User: The target is a bacterial PepSY domain-containing protein, possibly just one domain of it, and the binder is a nanobody.

Target: MTVTVLEAVEDMLRSTYQQGKWTDGQRFFVQVRAYLGSQVHIRLHNMETGVTYDRLYDLSTGQVVAEHERASR

Starting nanobody: QVQLQESGGGSVQAGGSLTLSCAASGYTGSIRLMGWFRQAPGKENEGVAAIIPRTGSPTYADSVKGRFTISRDNAKDTVYLRMNSLKPEDTAIYYCASITLNLIRLLVSGYWGQGTQVTVSS

Modelled complex:
């Protein structure tokens, strides 16, 4: 089942919420870029801590293909 | 100024019911998720329920499925958590939370309410 980029972003917001990754007043930059074929990379960059949460979505299936949490460099 | 106003907390006996509400105002962008999380003494925060305003799609923690219902009114800025068949382990501070997305700035922002106590006695 295909999904839009917005639907993938909303899924990532829901997932990070369920995982307790949010604090009061927390802000993230959202970065989206194309990757192989129907895949999109979504990054949430925590503006306070520099931590990033990254997911690779396959838009044709709505599945998360890969995900990462990284500390700021 | 983002504001989340919670109400409806209190004390009930096990098996009882409560409904929490939360109204959001003062945000920029659009709300992409509203929901509730809870914190019991000595435990980490647990996401209880969330709803995506665009679709009305709810999600629930396994511990509350079938007992709790999240809903949103047509004004889009208020959510409710109907809690039925309450158990002592549901005792916690319940926080309303919202996540907004500003597509122009590519910025997502999360805000929490002040919390409302729910206490369930055996």
């Amino acid at each position: 089942m295909t999904v839009t980029v917005l639907e993938a972003v909303e899924d990532m917001l829901r997932s990070t919420y369920q995982q307790g990754k949010w604090t009061d007043g927390q802000r993230f930059f959202v970065q989206v870029r194309a990757y192989l074929g129907s895949q999109v990379h979504i990054r949430l960059h925590n503006m306070e801590t520099g931590v990033t949460y990254d997911r690779l979505y396959d838009l044709s299936t709505g599945q998360v293909v890969a995900e990462h949490e990284r500390a700021s460099r | 100024q983002v504001q989340l106003q919670e109400s409806g907390g209190g004390s009930v006996q096990a098996g009882g019911s409560l409904t929490l509400s939360c109204a959001a105002s003062g945000y920029t962008g659009s709300i992409r998720l509203m929901g509730w999380f809870r914190q019991a003494p000595g435990k980490e925060n647990e996401g209880v329920a969330a709803i995506i305003p665009r679709t009305g799609s709810p999600t629930y923690a396994d511990s509350v499925k079938g007992r709790f219902t999240i809903s949103r009114d047509n004004a889009k800025d208020t959510v409710y958590l109907r809690m039925n068949s309450l158990k002592p382990e549901d005792t916690a501070i319940y926080y309303c939370a919202s996540i907004t997305l500003n597509l122009i700035r590519l910025l997502v922002s999360g805000y929490w309410g002040q919390g409302t106590q729910v206490t369930v006695s055996s």

What is the site like?

Advisor: It spans a helical face from the target's Leu6 to Gln18, a loop containing Trp22, and a strand from Gly25 to Val30, with Leu44 and Met47 nearby. Numbering is sequential along each chain, not an antibody scheme. All structures and binding effects here are computed, and none is measured.

User: What happens with aspartate in place of the nanobody's Ser57, isoleucine in place of Leu107 and glutamate in place of Ser109?

Advisor: Ser57 in CDR2 has no steady partner. In CDR3, Leu107 rests on the target's Arg27 and Phe29, while Ser109 grazes Trp22, Gln26 and Arg27. The mutant ranks higher and becomes the parent sequence, the base for further swaps. Ile107 meets the target's Met47, and Glu109 lies against Arg27, where opposite charges may help, though no swap is isolated.

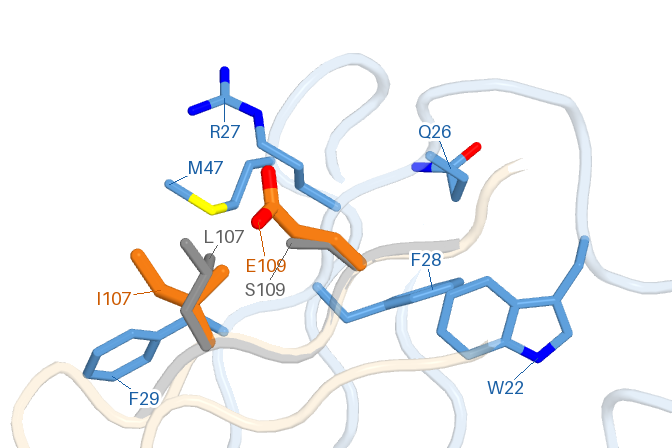
Isoleucine in place of Leu107 and glutamate in place of Ser109 near Arg27, Phe29 and Met47, with old side chains gray, new ones orange and target residues blue. Dashes in these pictures mark polar contacts in a single prediction; the text goes by what most predictions agree on, which may be fewer bonds.

User: And threonine in place of Tyr111?

Advisor: This CDR3 tyrosine leans on the target's Gly25. The mutant is predicted to bind better, so the swap stays. Thr111 only brushes Asp24 and Gly25, but the nanobody's Ile107 gains contact with Arg27. A small, branched residue may suit this extended stretch of CDR3.

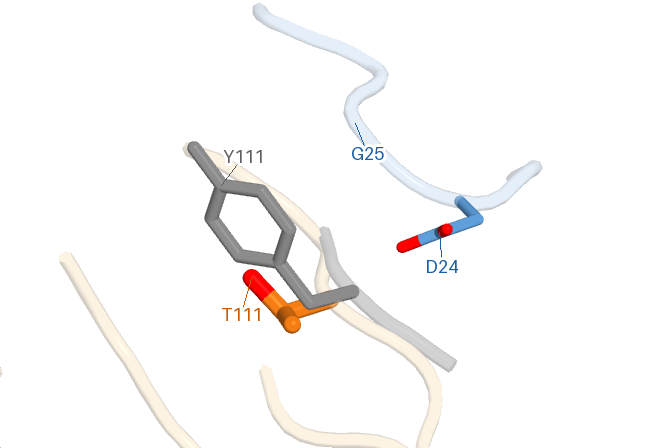
Threonine in place of Tyr111, beside the target's Asp24 and Gly25.

User: What about aspartate in place of Gly35, leucine in place of Arg105 and proline in place of Val108?

Advisor: Gly35 in CDR1 skims the target's Tyr17, and Arg105 in CDR3 skims Phe29. Val108 nestles among Leu13, Trp22, Phe28 and Val30, with a backbone hydrogen bond to Phe28. This mutant ranks far lower, with no reliable modelled complex. Proline lacks an amide hydrogen and could break the strand pairing, though the other swaps may contribute.

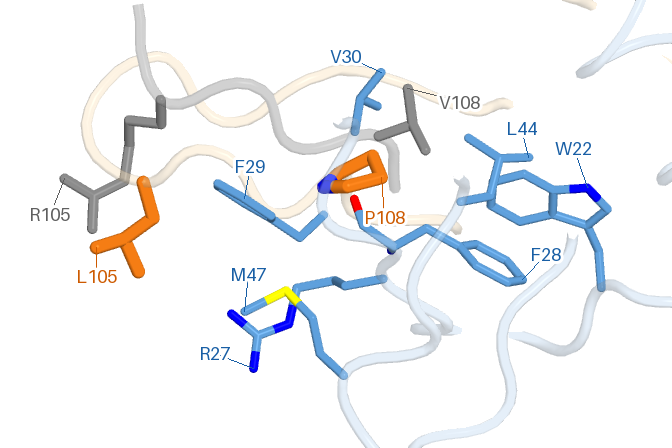
Proline in place of Val108 and leucine in place of Arg105, overlaid on the parent pose near the target's Phe28, Phe29 and Val30.

User: Glutamate in place of Arg32, lysine in place of Arg54 and phenylalanine in place of Leu101?

Advisor: Arg32 in CDR1 touches the target's Leu6 and Leu13 and forms a salt bridge with Glu10. Arg54 in CDR2 bridges to Glu7 and Glu10, and Leu101 in CDR3 grazes Leu6 and Val30. Predicted binding is far worse, and the placement is uncertain. Putting an acid beside the target's acids is one plausible cause.

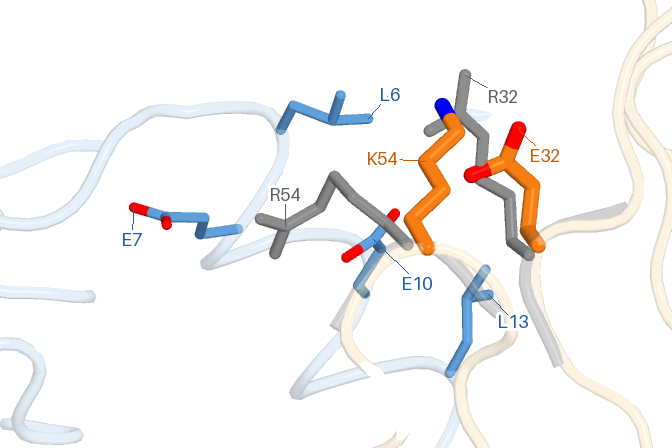
Glutamate in place of Arg32 and lysine in place of Arg54, overlaid on the parent pose by the target's Glu7 and Glu10.

User: How does phenylalanine in place of Thr111 fare?

Advisor: Thr111 lightly touches the target's Asp24 and Gly25. The mutant ranks lower. Phe111 makes the same faint contacts, and the nanobody's Tyr60 gains a backbone hydrogen bond to Gln18. The contacts don't explain the drop, but threonine now outranks two aromatics here.

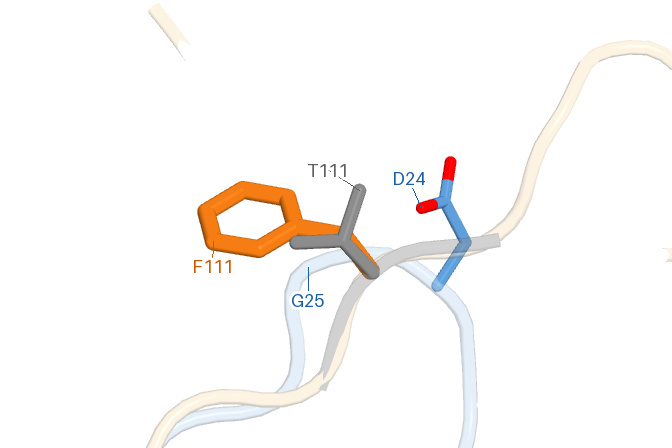
Phenylalanine in place of Thr111, beside the target's Asp24 and Gly25.

User: And glutamate in place of Ile99?

Advisor: Ile99 in CDR3 sits against the target's Leu13, Tyr17 and Trp22. The mutant is predicted to bind far worse and has no dependable pose. Burying a charge in this hydrophobic patch is probably costly.

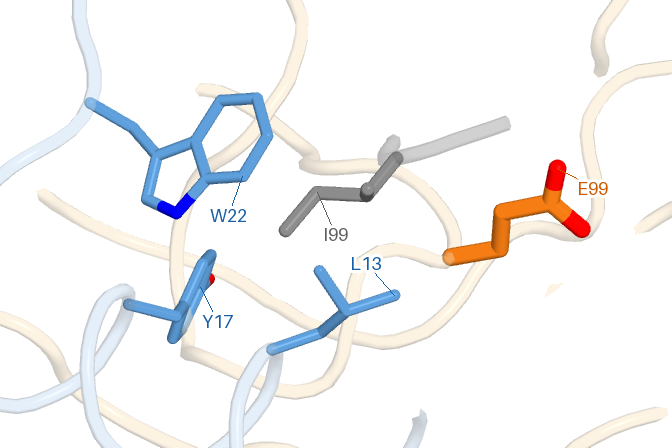
Glutamate in place of Ile99, overlaid on the parent pose among the target's Leu13, Tyr17 and Trp22.

User: Tyrosine in place of Arg54, leucine in place of Ala97 and histidine in place of Gly110?

Advisor: Arg54 pairs with the target's Glu7 and Glu10. In CDR3, Ala97 brushes Tyr17, and Gly110 hydrogen-bonds backbone to backbone with Gly25 and Gln26. The combination ranks far lower, without a trustworthy structure. Enlarging two small residues may crowd the interface.

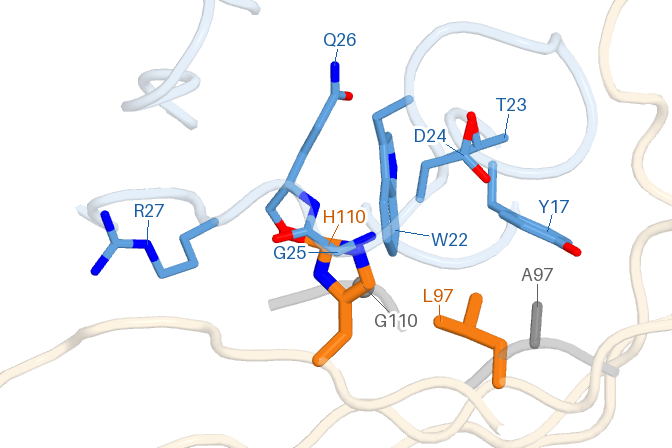
Histidine in place of Gly110 and leucine in place of Ala97, near the target's Tyr17, Trp22 and Gly25.

User: What about proline in place of Glu109, serine in place of Gly110 and tyrosine in place of Thr111?

Advisor: These follow the target's loop and strand, meeting Arg27, Gly25 and Gln26, and Asp24 and Gly25, respectively. Binding is predicted to be far worse, and no clear pose emerges. Together the swaps may distort the paired backbone.

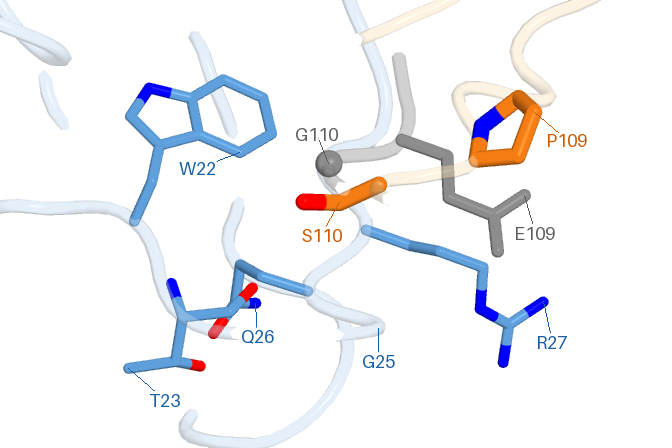
Serine in place of Gly110 and proline in place of Glu109, overlaid on the parent pose along the target's Gly25, Gln26 and Arg27.

User: And leucine in place of Ile107, again with serine in place of Gly110 and tyrosine in place of Thr111?

Advisor: Ile107 rests on the target's Arg27 and Met47, and the other two lie along Asp24 to Gln26. The mutant ranks far lower. Ser110 keeps the backbone bonds and presses on Trp22, but Leu107 makes only faint contacts, and the nanobody's Val108 loses its packing against Phe28. Serine may nudge the strand, although the other swaps also undo parts of earlier improvements.

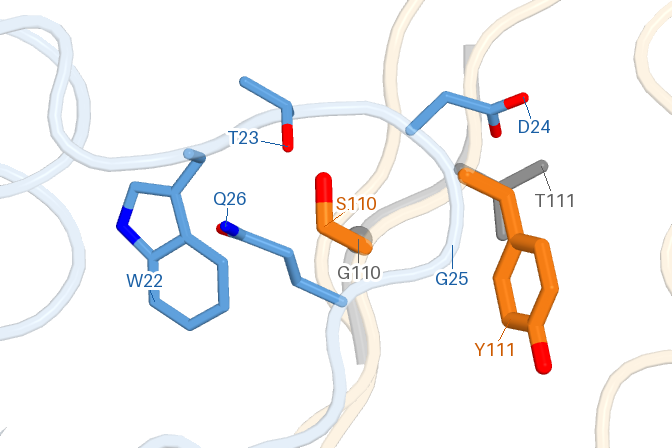
Serine in place of Gly110 and tyrosine in place of Thr111, near the target's Trp22, Asp24 and Gly25.

User: Glutamate in place of Gly35, leucine in place of Glu109 and aspartate in place of Gly110?

Advisor: Gly35 is just within reach of the target's Tyr17, Glu109 lies on Arg27, and Gly110 bonds to Gly25 and Gln26. This one is predicted to bind far worse, with its position unresolved. The glycine sites may have no room for charged side chains.

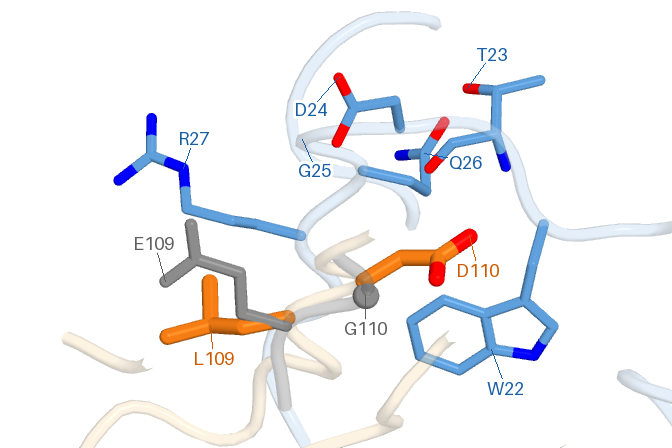
Aspartate in place of Gly110 and leucine in place of Glu109, overlaid on the parent pose by the target's Trp22, Gln26 and Arg27.

User: How about glycine in place of Ala97, isoleucine in place of Leu106 and asparagine in place of Thr111?

Advisor: Ala97 grazes the target's Tyr17, Leu106 in CDR3 shares a backbone hydrogen bond with Val30, and Thr111 skims Asp24 and Gly25. The mutant ranks lower. Ile106 keeps the bond and adds packing against Val30, but Gly97 loses touch with the target. The nanobody's Arg32 and Arg54 also lose packing against Glu10 and Glu7, respectively, suggesting a small overall shift.

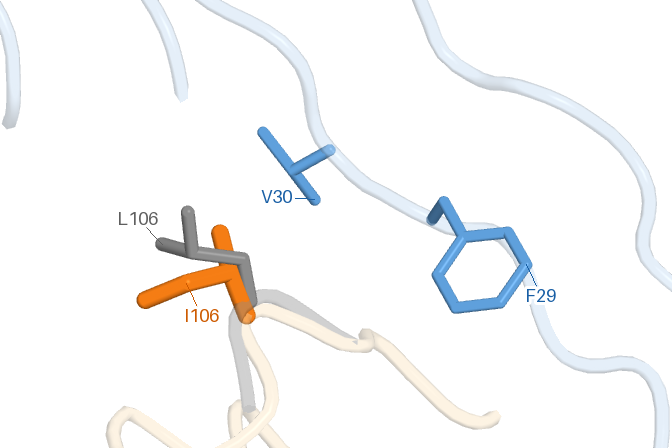
Isoleucine in place of Leu106, beside the target's Phe29 and Val30.

User: Phenylalanine in place of Arg105, histidine in place of Gly110 and lysine in place of Thr111?

Advisor: Arg105 and Thr111 make only glancing contacts, while Gly110 pairs with the target's Gly25 and Gln26. The prediction is for far worse binding, with no credible arrangement. Bulk at position 110 is again a suspect, though not isolated.

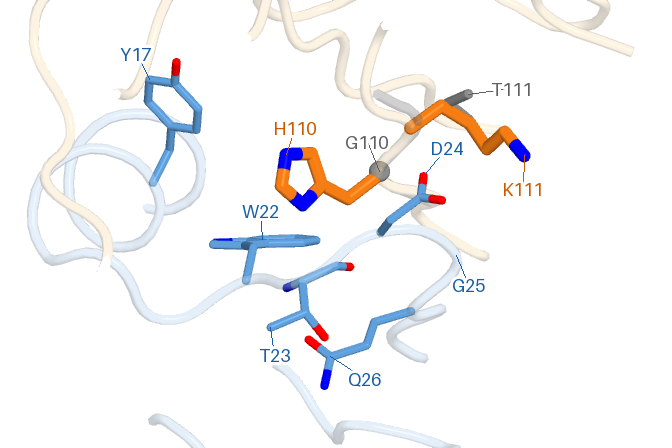
Histidine in place of Gly110 and lysine in place of Thr111, near the target's Trp22, Asp24 and Gly25.

User: What about alanine in place of Arg32, histidine in place of Ile99 and leucine in place of Val108?

Advisor: Arg32 forms a salt bridge with the target's Glu10, while Ile99 and Val108 both cover Leu13 and Trp22. The mutant ranks far lower. The salt bridge disappears, and although His99 touches Phe28 and Leu108 reaches Leu44, both leave Trp22. New contacts elsewhere apparently fail to compensate.

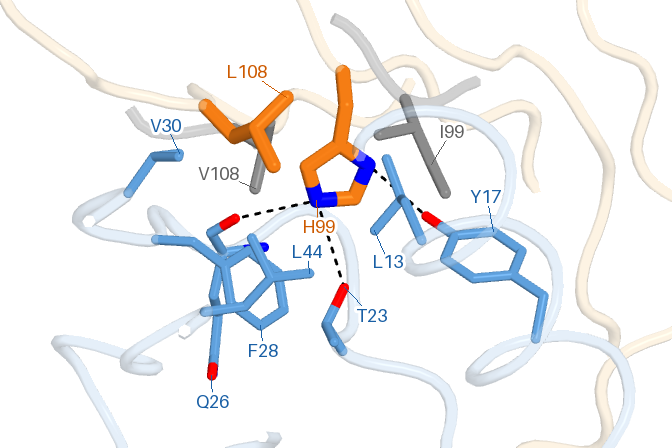
Leucine in place of Val108 and histidine in place of Ile99, near the target's Leu13, Phe28 and Leu44.

User: Tyrosine in place of Ile99, serine in place of Leu106 and glutamate in place of Ile107?

Advisor: Ile99 occupies the target's hydrophobic patch, Leu106 bonds to Val30, and Ile107 contacts Arg27 and Met47. Predicted binding is far worse, and the complex is poorly defined. Tyrosine may overfill the patch, while the other swaps remove hydrophobic surface.

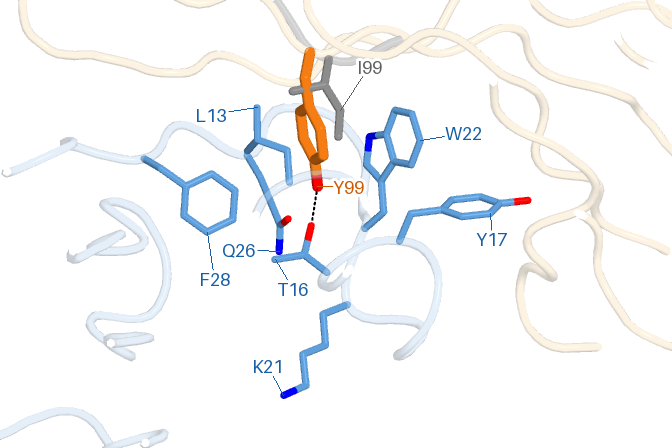
Tyrosine in place of Ile99, among the target's Leu13, Tyr17 and Trp22.

User: And threonine in place of Ile52, arginine in place of Pro53 and isoleucine in place of Arg54?

Advisor: In CDR2, Ile52 brushes the target's Glu10 and Arg14, Pro53 has no steady partner, and Arg54 forms salt bridges with Glu7 and Glu10. The mutant is predicted to bind better and becomes the parent sequence. Thr52 settles against Glu10 and Arg14, Ile54 covers Leu6, Glu7 and Glu10, and the backbones of Arg53 and Ile54 both hydrogen-bond to Glu10. The nanobody's Leu33, Thr55 and Asp57 also gain helix contacts, while Ile99 loses Tyr17. Removing proline frees an amide, and a closer fit may outweigh the lost salt bridges, but the credit belongs to the set.

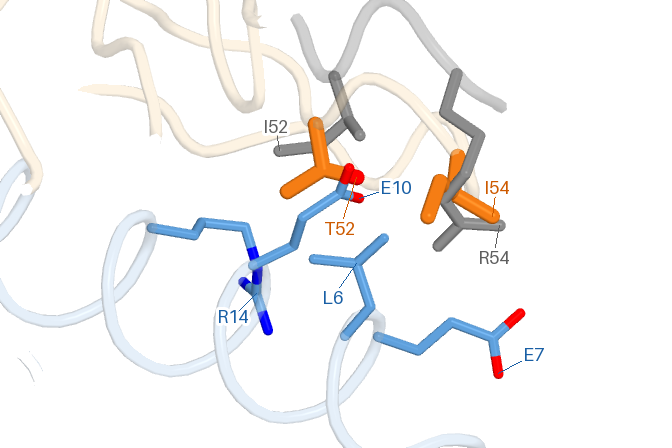
Isoleucine in place of Arg54 and threonine in place of Ile52, against the target's Leu6, Glu7, Glu10 and Arg14.

User: Lysine in place of Leu33, threonine in place of Glu109 and valine in place of Gly110?

Advisor: Leu33 in CDR1 lies across the target's Leu13, Arg14 and Tyr17, while Glu109 and Gly110 run along Gly25 to Arg27. This mutant ranks far lower and lacks a convincing pose. Lysine may be repelled by Arg14, and valine may crowd the strand.

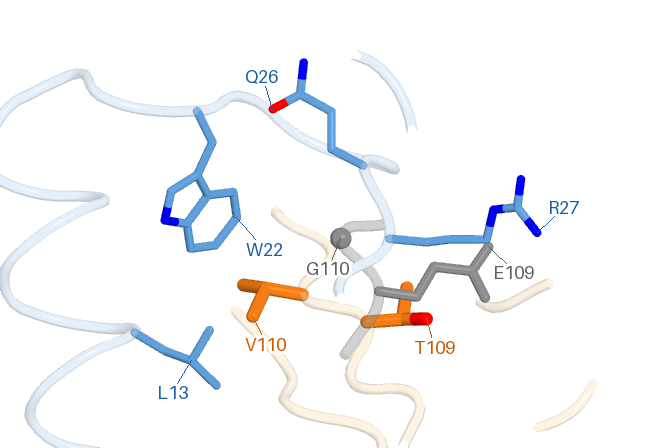
Valine in place of Gly110 and threonine in place of Glu109, near the target's Trp22, Gln26 and Arg27.

User: How does lysine in place of Leu106 do?

Advisor: Leu106 holds the target's Val30 through its backbone. The mutant ranks about the same, and the parent sequence stays. Lys106 keeps that bond and touches Phe29, while the nanobody's Val108 loses contact with Val30. The backbone seems to matter more than the side chain here.

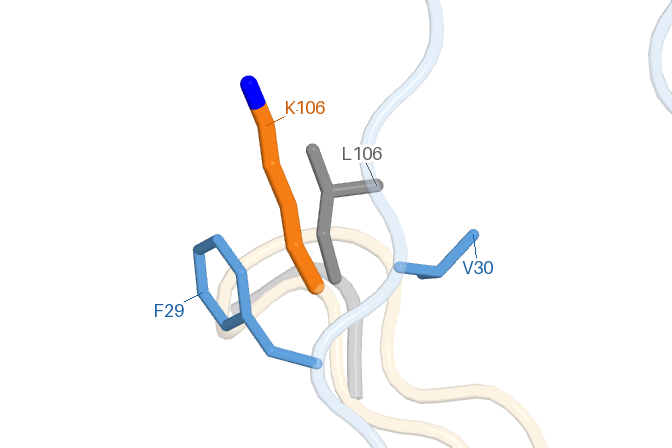
Lysine in place of Leu106, beside the target's Phe29 and Val30.

User: And proline in place of Glu109 on its own?

Advisor: Glu109 rests against the target's Arg27. The mutant is predicted to bind far worse, with no reliable placement. Proline probably distorts the strand between the hydrogen-bonding Val108 and Gly110 of the nanobody, and it also removes the charge beside Arg27.

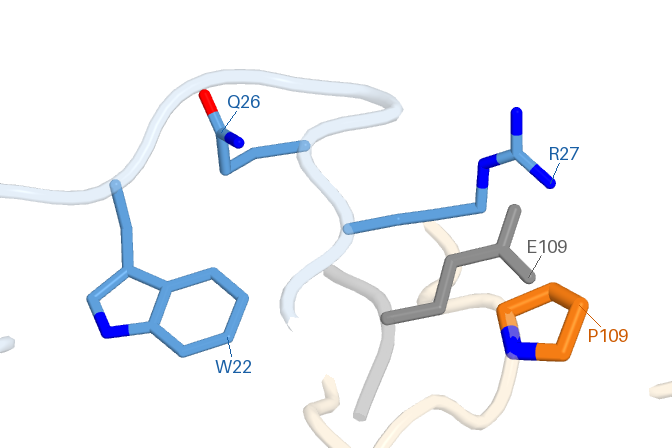
Proline in place of Glu109, overlaid on the parent pose near the target's Trp22, Gln26 and Arg27.

User: Aspartate in place of Gly35, phenylalanine in place of Ile99 and phenylalanine in place of Leu106?

Advisor: Gly35 skims the target's Tyr17, Ile99 contacts Leu13 and Trp22, and Leu106 bonds to Val30. The mutant ranks far lower, and its pose is uncertain. An acid and a larger ring may both fit the hydrophobic patch poorly.

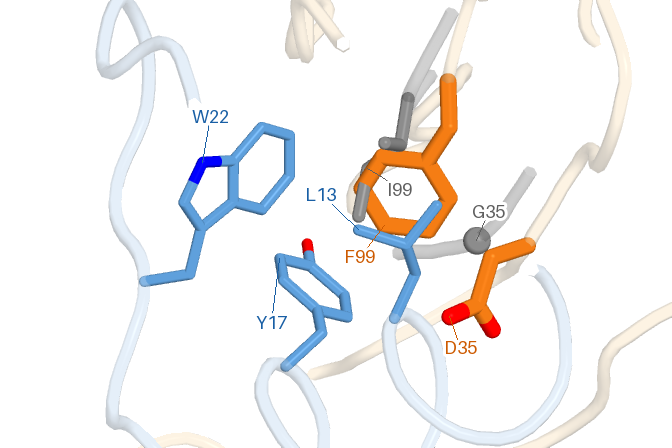
Phenylalanine in place of Ile99 and aspartate in place of Gly35, near the target's Leu13, Tyr17 and Trp22.

User: Which design comes out best?

Advisor: The one carrying Thr52, Arg53, Ile54, Asp57, Ile107, Glu109 and Thr111. It ranks far higher than the start, and its interface is confidently predicted.

Final nanobody: QVQLQESGGGSVQAGGSLTLSCAASGYTGSIRLMGWFRQAPGKENEGVAAITRITGDPTYADSVKGRFTISRDNAKDTVYLRMNSLKPEDTAIYYCASITLNLIRLIVEGTWGQGTQVTVSS

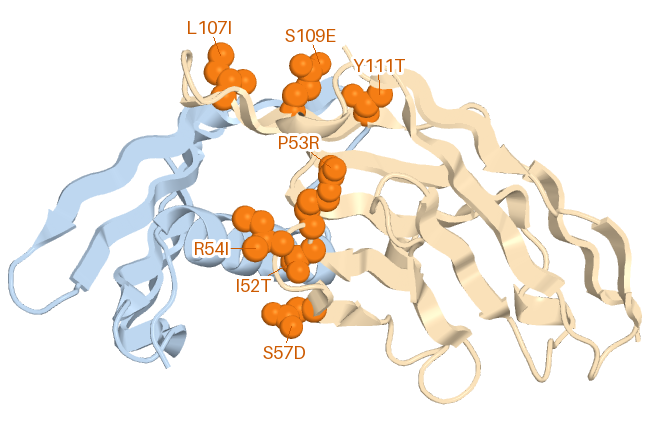
The final complex, with the target pale blue, the nanobody pale orange and side chains that differ from the start as orange spheres.

User: What does this target want from a binder?

Advisor: The predictions favor a CDR3 that pairs with the target's Gly25 to Val30 strand through the backbones of positions 106, 108 and 110, with Ile107 and Glu109 against Arg27 and threonine rather than an aromatic at 111. They favor aliphatic side chains, the nanobody's Leu33, Ile99 and Val108, over the target's Leu13, Tyr17 and Trp22, with framework Trp112 also covering Trp22. On the helix, they favor a positive Arg32 and CDR2 backbone hydrogen bonds to the target's Glu10, with Ile54 alongside.

They disfavor an acid at the nanobody's position 99 and proline at 109, each shown by a single swap. Rings at 99, proline at 108, and replacing Arg32, Gly35 or Gly110 also look unfavorable, though those swaps appear only in combination with others.